The starting design is a nanobody that sets its three CDR loops against a largely helical face of a replication initiator A N-terminal domain-containing protein from Bacillota. The structures and binding effects described here may be plausible, but all are computed and none is measured.

Target sequence: MDERFSKLSVEAKLLYGLMLDRMGLSRTNGLIDSLNRVYIYFTLDEVMECFHCAREKANKLIAELDARGIGLIETKRQRMGKPNIIYVKDFSSCG

Starting nanobody: DVQLVESGGGLVQPGGSLRLSCAASESIFNTYFLAWYRQGPGEQRELVAVIFRRGFIFYADSVKGRFTISRDNAKNMVYLLMSNLRPEDTAVYYCNRSENAPWGQGTQVTVSS

Modelled complex:
């Protein structure tokens, strides 16, 4: 996670950390899918609010973290009217 | 306009310690995270340490093991305890909730004999 992680923008590193921080809340609230994986909710609007940025910048931060970039998160779209969910890969879970 | 106030900087010898303070308004203190950044002479601003609302903490590799970030919820304060300071730690230190939010004046830390 070393070198590729160091190439993330500062804001992308912070977004990843915030998502990891939110996983604690999801575990407490039982946000677990049918495959026993913990997930979080994190909207694009929340990214914009957190980083005081426009939608285009918020999308770029997500892209740094998902399969378009380092691959530390996976966004799963839900049916219309339901918020997207995010699975966060915790690289510290290997240790 | 500025709702974060950094303090605690000063002149210190190599190997010394300082504790920086960040006083935040209640609304800013209860935001997603608060972070310490620093900018040395002629350098870009860099992230030093982050404390998230639920207690997760992140440190830059250059300061791991030497710096400790903490928060005091009763006083709406975030601290950076810097130990074993080196000349390369010389910088203006800033506390902020995001890179795009308004920056405070910072607090100067100078590590020199």
């Amino acid at each position: 996670m070393d070198e590729r992680f160091s190439k993330l923008s500062v804001e992308a590193k912070l977004l990843y950390g915030l998502m990891l921080d939110r996983m604690g809340l999801s575990r407490t609230n039982g946000l677990i899918d049918s495959l026993n994986r913990v997930y979080i909710y994190f909207t694009l609007d929340e990214v914009m609010e957190c980083f005081h940025c426009a939608r285009e910048k918020a999308n770029k931060l997500i892209a740094e973290l998902d399969a378009r970039g380092i691959g530390l998160i996976e966004t799963k779209r839900q049916r219309m009217g339901k918020p997207n969910i995010i699975y966060v890969k915790d690289f510290s879970s290997c240790g | 306009d500025v709702q974060l106030v950094e303090s605690g900087g000063g002149l210190v010898q190599p190997g010394g310690s300082l504790r920086l303070s960040c006083a935040a308004s209640e609304s800013i203190f209860n935001t997603y995270f608060l972070a310490w950044y620093r900018q040395g002479p002629g350098e870009q601003r860099e992230l030093v340490a982050v404390i998230f609302r639920r207690g997760f903490i992140f440190y830059a590799d250059s300061v791991k093991g030497r710096f400790t970030i903490s928060r005091d919820n009763a006083k709406n304060m975030v601290y950076l305890l810097m130990s074993n300071l080196r000349p390369e730690d010389t910088a203006v230190y800033y506390c902020n909730r995001s890179e795009n939010a308004p920056w405070g004046q910072g607090t100067q830390v100078t590590v020199s004999s």

Residues are numbered sequentially along each chain, without an antibody numbering scheme. In CDR1, Tyr32 lies against target Leu18, Glu49 and Cys50, while Phe33 meets target Leu14, Cys50 and Phe51. In CDR2, Phe52, Arg54 and Phe56 gather around target Asp21. Nanobody Leu47 and Val50 cover target Leu14, and CDR3 reaches target Glu11, Phe51 and His52. Each mutant is made from, and compared with, the best design so far, called the incumbent.

Phe52Met+Arg97Gln appears in the prediction to impair binding. Met52 keeps the phenylalanine's contacts with target Gly17 and Leu18 but no longer reaches Asp21, which also loses its hydrogen bond to the backbone of nanobody Phe56. Gln97 rests on target His52 as arginine does. The ring at position 52 may help seat CDR2, and the starting design is kept.

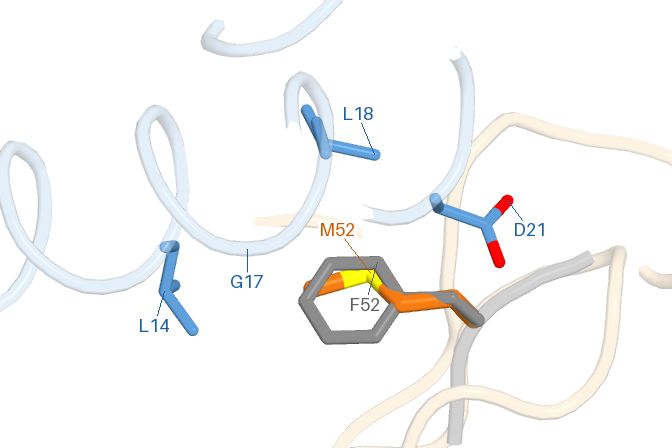
Phe52Met is shown with the old side chain in gray, the new one in orange, and target Leu14, Gly17, Leu18 and Asp21 in blue. In every panel, a dashed line is a polar contact in that particular model; the text follows the consensus of the predictions, so the two can differ.

Gly55Val+Ser98Ile is predicted to be highly unfavorable for binding. In the incumbent, Gly55 grazes target Asp21, and Ser98 sits against target Phe51 while hydrogen-bonding to His52. The mutant cannot be placed reliably, so crowding by the branched side chains is only a conjecture.

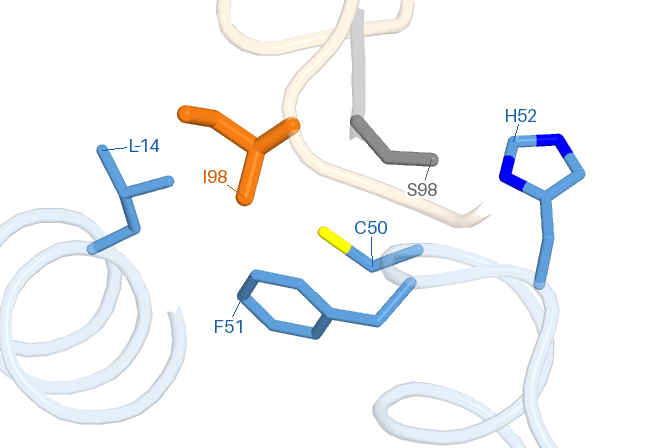
Ser98Ile is overlaid on the earlier pose, beside target Leu14, Cys50, Phe51 and His52.

With Tyr32Asp+Gly55Leu in place, computed binding is far weaker than for the incumbent. No dependable pose emerges. Aspartate would bring a negative charge to where tyrosine hydrogen-bonds to target Glu49, and leucine would restrict the flexible glycine backbone near target Asp21. Either could be responsible.

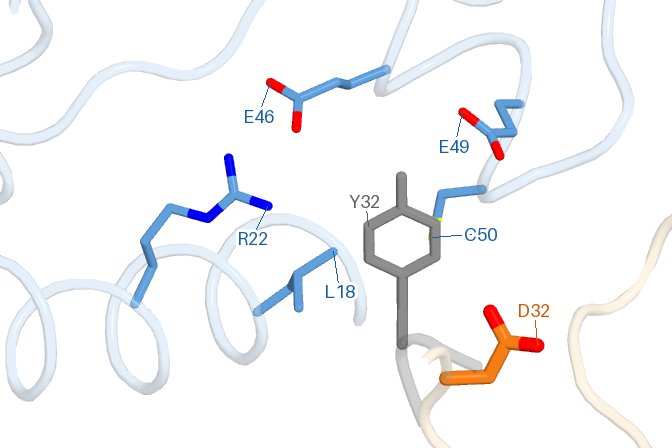
Tyr32Asp is overlaid on the earlier pose, near target Leu18, Glu49 and Cys50.

Tyr32Trp+Arg54Ile is expected to impair binding severely. Tryptophan enlarges the ring and removes the hydroxyl near target Glu49, while isoleucine puts a short, branched chain where arginine lies along target Asp21 and Leu25. The modelled complex is too uncertain to show which change matters.

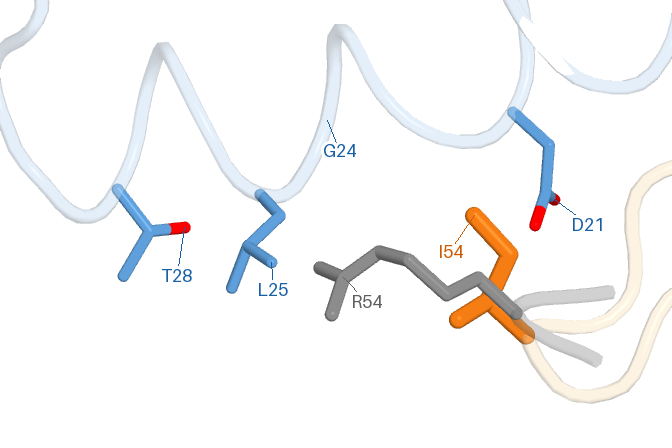
Arg54Ile is overlaid on the earlier pose, with target Asp21, Gly24, Leu25 and Thr28.

Tyr32Phe+Arg53Leu is computed to be neutral for binding and is not carried forward. Phe32 preserves the packing against target Leu18, Glu49 and Cys50 without the hydrogen bond to Glu49, suggesting that the hydroxyl is dispensable. Nanobody residue 53 only brushes target Asp21, whether as arginine or leucine.

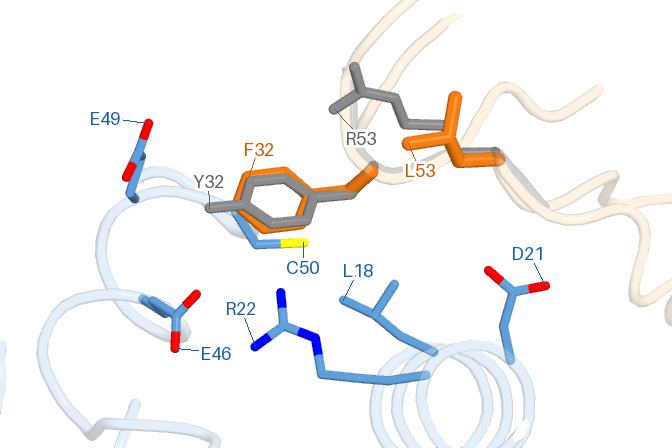
Tyr32Phe+Arg53Leu is shown with target Leu18, Asp21, Glu49 and Cys50.

With Arg53Ala+Phe56Arg in place, predicted binding is stronger, and this mutant becomes the incumbent. Ala53 remains at the fringe of the interface. Arg56 gives up the phenylalanine's contact with target Gly17 but still lies against Leu20 and Asp21, keeping its backbone hydrogen bond to the latter. A positive side chain may suit the nearby aspartate, although no salt bridge is seen and neither replacement is tested alone.

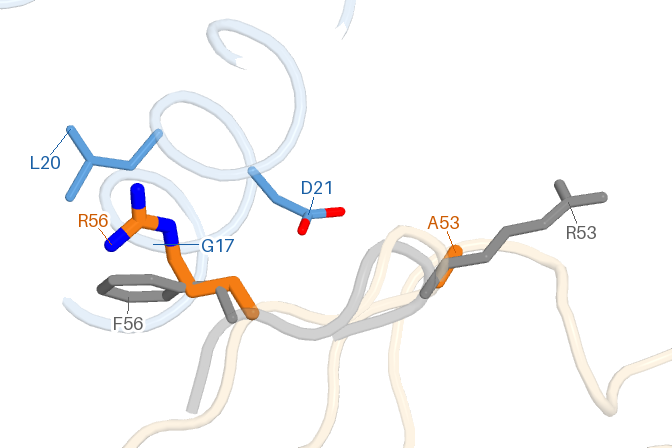
Arg53Ala+Phe56Arg is shown beside target Gly17, Leu20 and Asp21.

Phe33Tyr+Arg54Tyr appears to leave modelled binding about the same, so the incumbent stays. Tyr33 adds target Leu18 to the existing contacts with Leu14, Cys50 and Phe51, and Tyr54 reproduces the arginine's contacts with target Asp21 and Leu25. Nanobody Ser98 gains a hydrogen bond to the backbone of target Phe51, while nanobody Leu47 leaves target Val10. These shifts may offset one another.

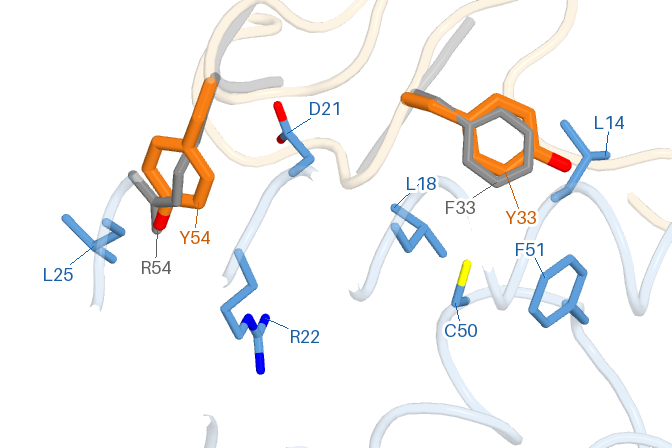
Phe33Tyr+Arg54Tyr is shown among target Leu14, Leu18, Asp21, Leu25, Cys50 and Phe51.

Phe52Tyr+Arg56Ile is neutral for predicted binding and is set aside. Tyr52 trades packing against target Leu14 for a hydrogen bond to its backbone. Ile56 loses target Leu20 but retains the hydrogen bond to Asp21, which comes from the nanobody's main chain and so need not depend on arginine.

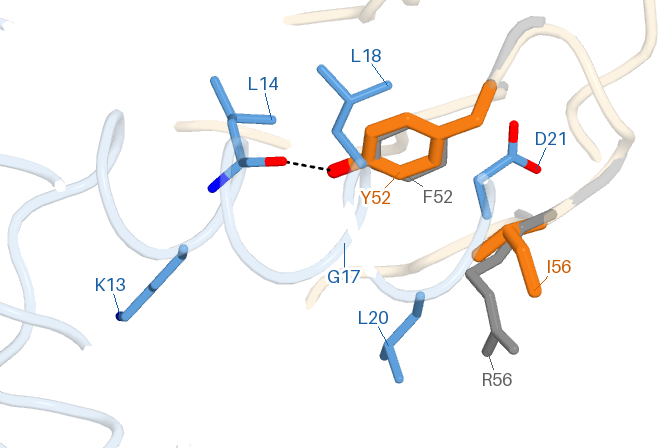
Phe52Tyr+Arg56Ile is shown with target Leu14, Gly17, Leu18, Leu20 and Asp21.

With Arg54Tyr+Phe58Met in place, binding is modelled as stronger than for the incumbent, and both replacements are carried forward. Tyr54 keeps the backbone hydrogen bond to target Asp21 and offers a broad ring to Asp21 and Leu25. Met58 lightly touches target Lys13 and Gly17, where the outgoing Phe58 has no steady contact, and nanobody Arg56 now reaches target Gly17. Since Arg54Tyr is neutral when paired with Phe33Tyr, the gain cannot be assigned to it alone.

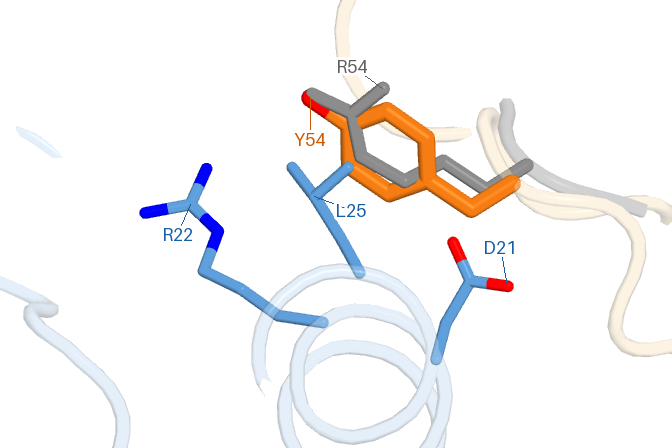
Arg54Tyr is shown beside target Asp21, Arg22 and Leu25.

Tyr32His+Phe52Tyr is predicted to impair binding. His32 stays against target Leu18 and Cys50 but loses Glu49 altogether, and nanobody Phe33 parts from target Cys50. Tyr52 again bonds to the backbone of target Leu14. Looser CDR1 packing is a plausible cause, though Tyr52 may contribute.

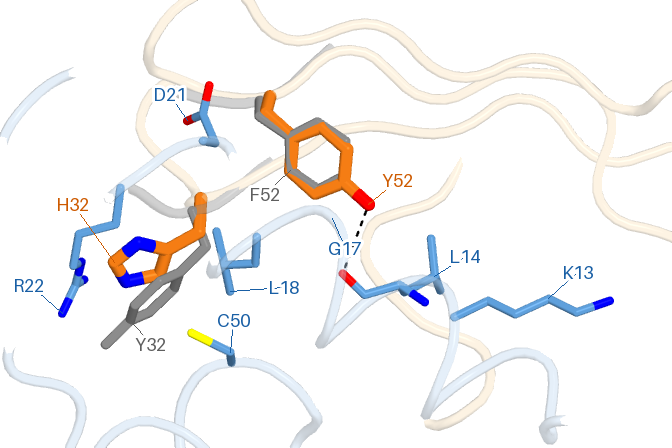
Tyr32His+Phe52Tyr is shown with target Leu14, Leu18, Asp21 and Cys50.

Phe52Tyr+Tyr54Arg is unfavorable for computed binding. Tyr52 makes its bond to the backbone of target Leu14, and the restored Arg54 matches the tyrosine's contacts with target Asp21 and Leu25. However, the backbones of nanobody Ala53 and Gly55 both lose their hydrogen bonds to target Asp21. The cost may therefore lie in how the whole loop holds this carboxylate.

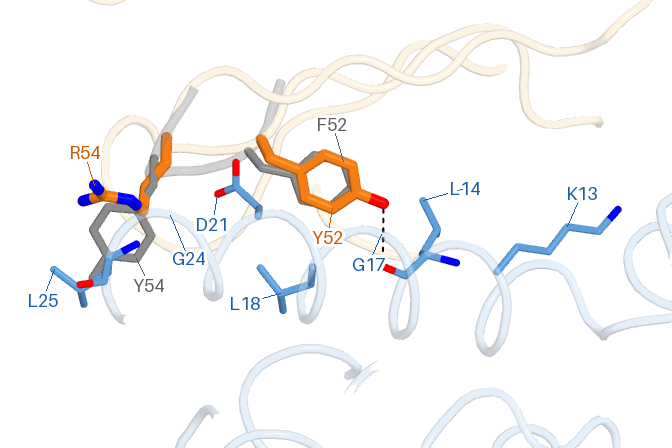
Phe52Tyr+Tyr54Arg is shown near target Leu14, Leu18, Asp21 and Leu25.

With Tyr54Lys+Ser98Asp in place, binding is expected to be weaker than for the incumbent. Lys54 still meets target Asp21 and Leu25, and Asp98 still meets target Phe51 and His52, so their own contacts do not explain the result. Their neighbors may be involved, since nanobody Arg56 and Arg97 lose packing against target Gly17 and His52, respectively.

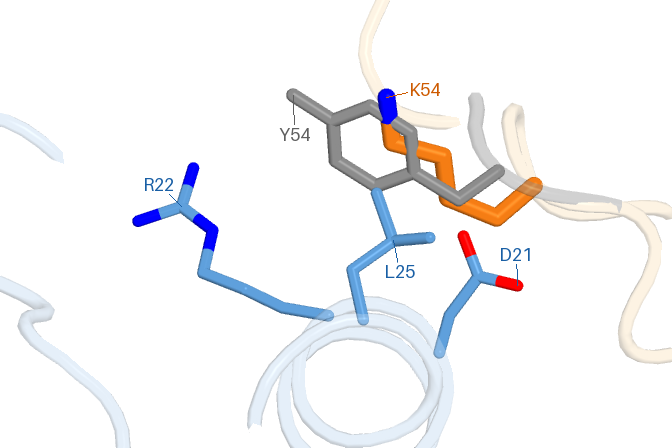
Tyr54Lys is shown beside target Asp21, Arg22 and Leu25.

Phe52Ile+Tyr54Arg appears to impair predicted binding greatly, and no trustworthy pose is found. The mutant removes the rings that lie along the target helix from Leu14 to Leu25. Because earlier designs bind in the model with Arg54, suspicion falls more on isoleucine, which may be a poor substitute for a flat ring over target Gly17.

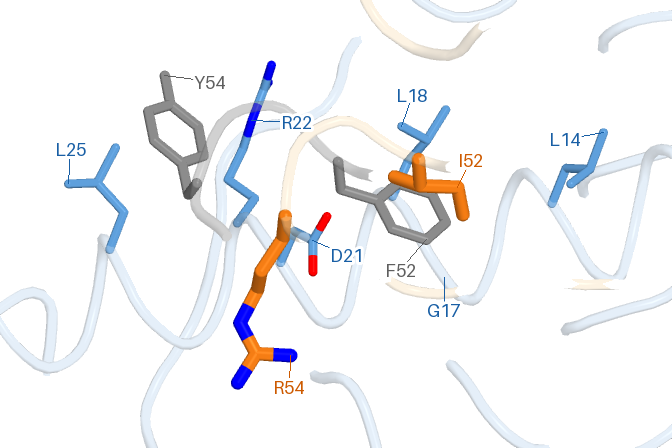
Phe52Ile+Tyr54Arg is shown with target Leu14, Gly17, Leu18, Asp21 and Leu25.

Tyr32Gln+Asn100Val is modelled as very unfavorable for binding. Gln32 retains only target Cys50, losing Leu18 and Glu49. Val100 still touches target His52, but its nonpolar side chain cannot replace the asparagine's hydrogen bonds to target Glu11 and the Phe51 backbone. New packing by nanobody Phe33 and Glu99 apparently fails to compensate.

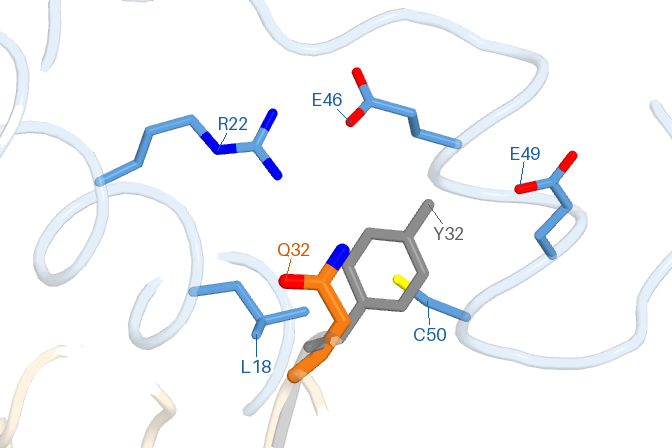
Tyr32Gln is shown among target Leu18, Arg22, Glu46, Glu49 and Cys50.

With Arg56Gly+Ser98His in place, predicted binding is much weaker than for the incumbent. Glycine removes the side chain that spans target Gly17, Leu20 and Asp21, while histidine adds bulk where serine fits against target Phe51 and His52. Either could unseat the nanobody, but the mutant's position is too uncertain to tell.

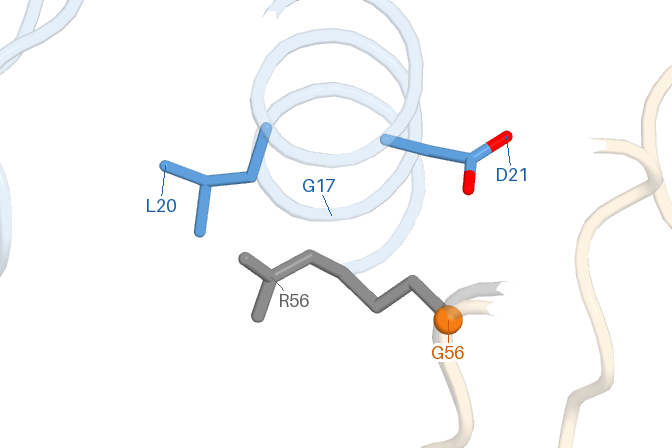
Arg56Gly is overlaid on the earlier pose, beside target Gly17, Leu20 and Asp21.

Tyr32Arg+Asn100Ser appears to have little net effect on computed binding, and the incumbent is retained. Arg32 keeps target Leu18 and Cys50 and exchanges Glu49 for a salt bridge with Glu46, though it also approaches the target's positively charged Arg22. Ser100 preserves the hydrogen bond to target Glu11 but loses Phe51 and His52. The salt bridge may balance the repulsion and the reduced CDR3 contact.

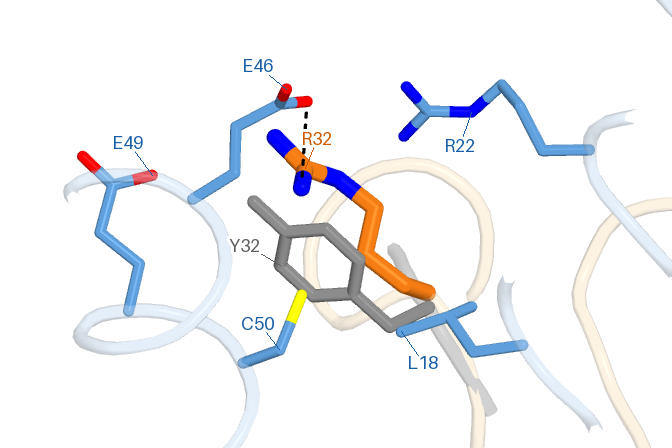
Tyr32Arg is shown among target Leu18, Arg22, Glu46, Glu49 and Cys50.

Tyr32Leu+Ser98Val is predicted to be strongly unfavorable for binding. Leu32 touches only target Cys50, giving up Leu18 and Glu49, which suggests that hydrophobicity without reach is insufficient here. Val98 rests on target His52 but lacks the serine's hydrogen bond to it and its contact with target Phe51. Both replacements could share the cost.

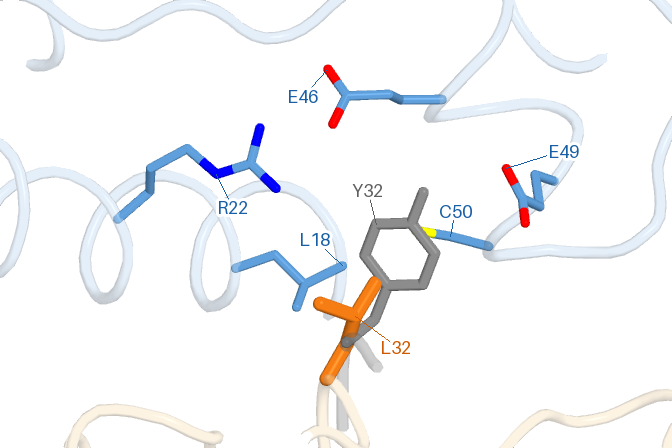
Tyr32Leu is shown near target Leu18, Glu49 and Cys50.

With Phe33Val+Gly55Ser in place, modelled binding is far weaker than for the incumbent. Val33 keeps target Leu14 and gains Leu18 but falls short of Cys50 and Phe51, while nanobody Tyr32 loses target Glu49. Ser55 lacks the glycine's backbone hydrogen bond to target Asp21, perhaps because even a small side chain alters the turn.

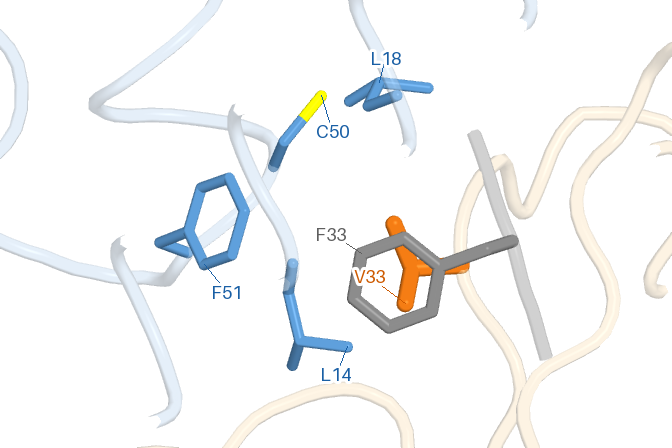
Phe33Val is shown with target Leu14, Leu18, Cys50 and Phe51.

The best design overall carries Arg53Ala+Arg54Tyr+Phe56Arg+Phe58Met, all in CDR2. It is predicted to bind far better than the starting nanobody, although confidence in its modelled interface is only moderate.

Final nanobody: DVQLVESGGGLVQPGGSLRLSCAASESIFNTYFLAWYRQGPGEQRELVAVIFAYGRIMYADSVKGRFTISRDNAKNMVYLLMSNLRPEDTAVYYCNRSENAPWGQGTQVTVSS

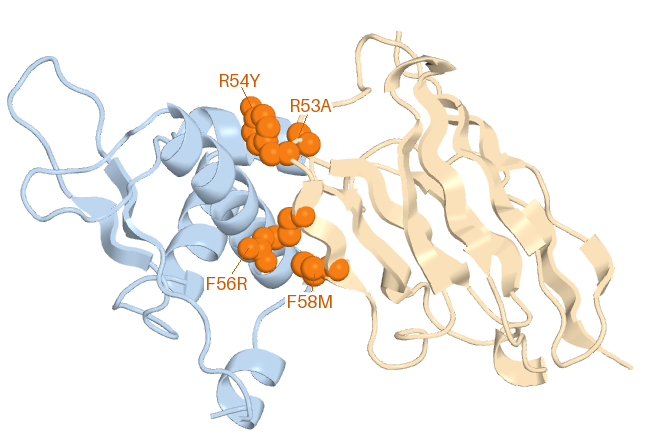
The final complex is shown with the target in pale blue, the nanobody in pale orange, and the side chains that differ from the start as orange spheres.

Against this target, the predictions favor a CDR2 whose backbone, from residue 53 to 56, hydrogen-bonds to target Asp21. The preferred loop has Phe52 over target Gly17 and Leu18, Tyr54 against target Leu25, glycine at 55, and a long Arg56 reaching target Leu20, accompanied by Ala53 and Met58. In CDR1, they favor an aromatic ring at 33 for target Leu14 and Phe51, and tyrosine, phenylalanine or arginine at 32, each of which spans target Leu18 and Cys50 and also reaches a glutamate. In CDR3, they favor small polar side chains, with Ser98 bonding to target His52 and asparagine, or possibly serine, at 100 bonding to target Glu11.

The predictions disfavor mutants that add a side chain at nanobody position 55, enlarge Ser98, remove the ring at 33 or 52, or put glycine at 56 or valine at 100. The same holds for aspartate, histidine, glutamine, leucine or tryptophan at 32, while tyrosine at 52 brings no computed gain despite its added hydrogen bond. Because the replacements come in pairs, each of these preferences for a single position remains an inference.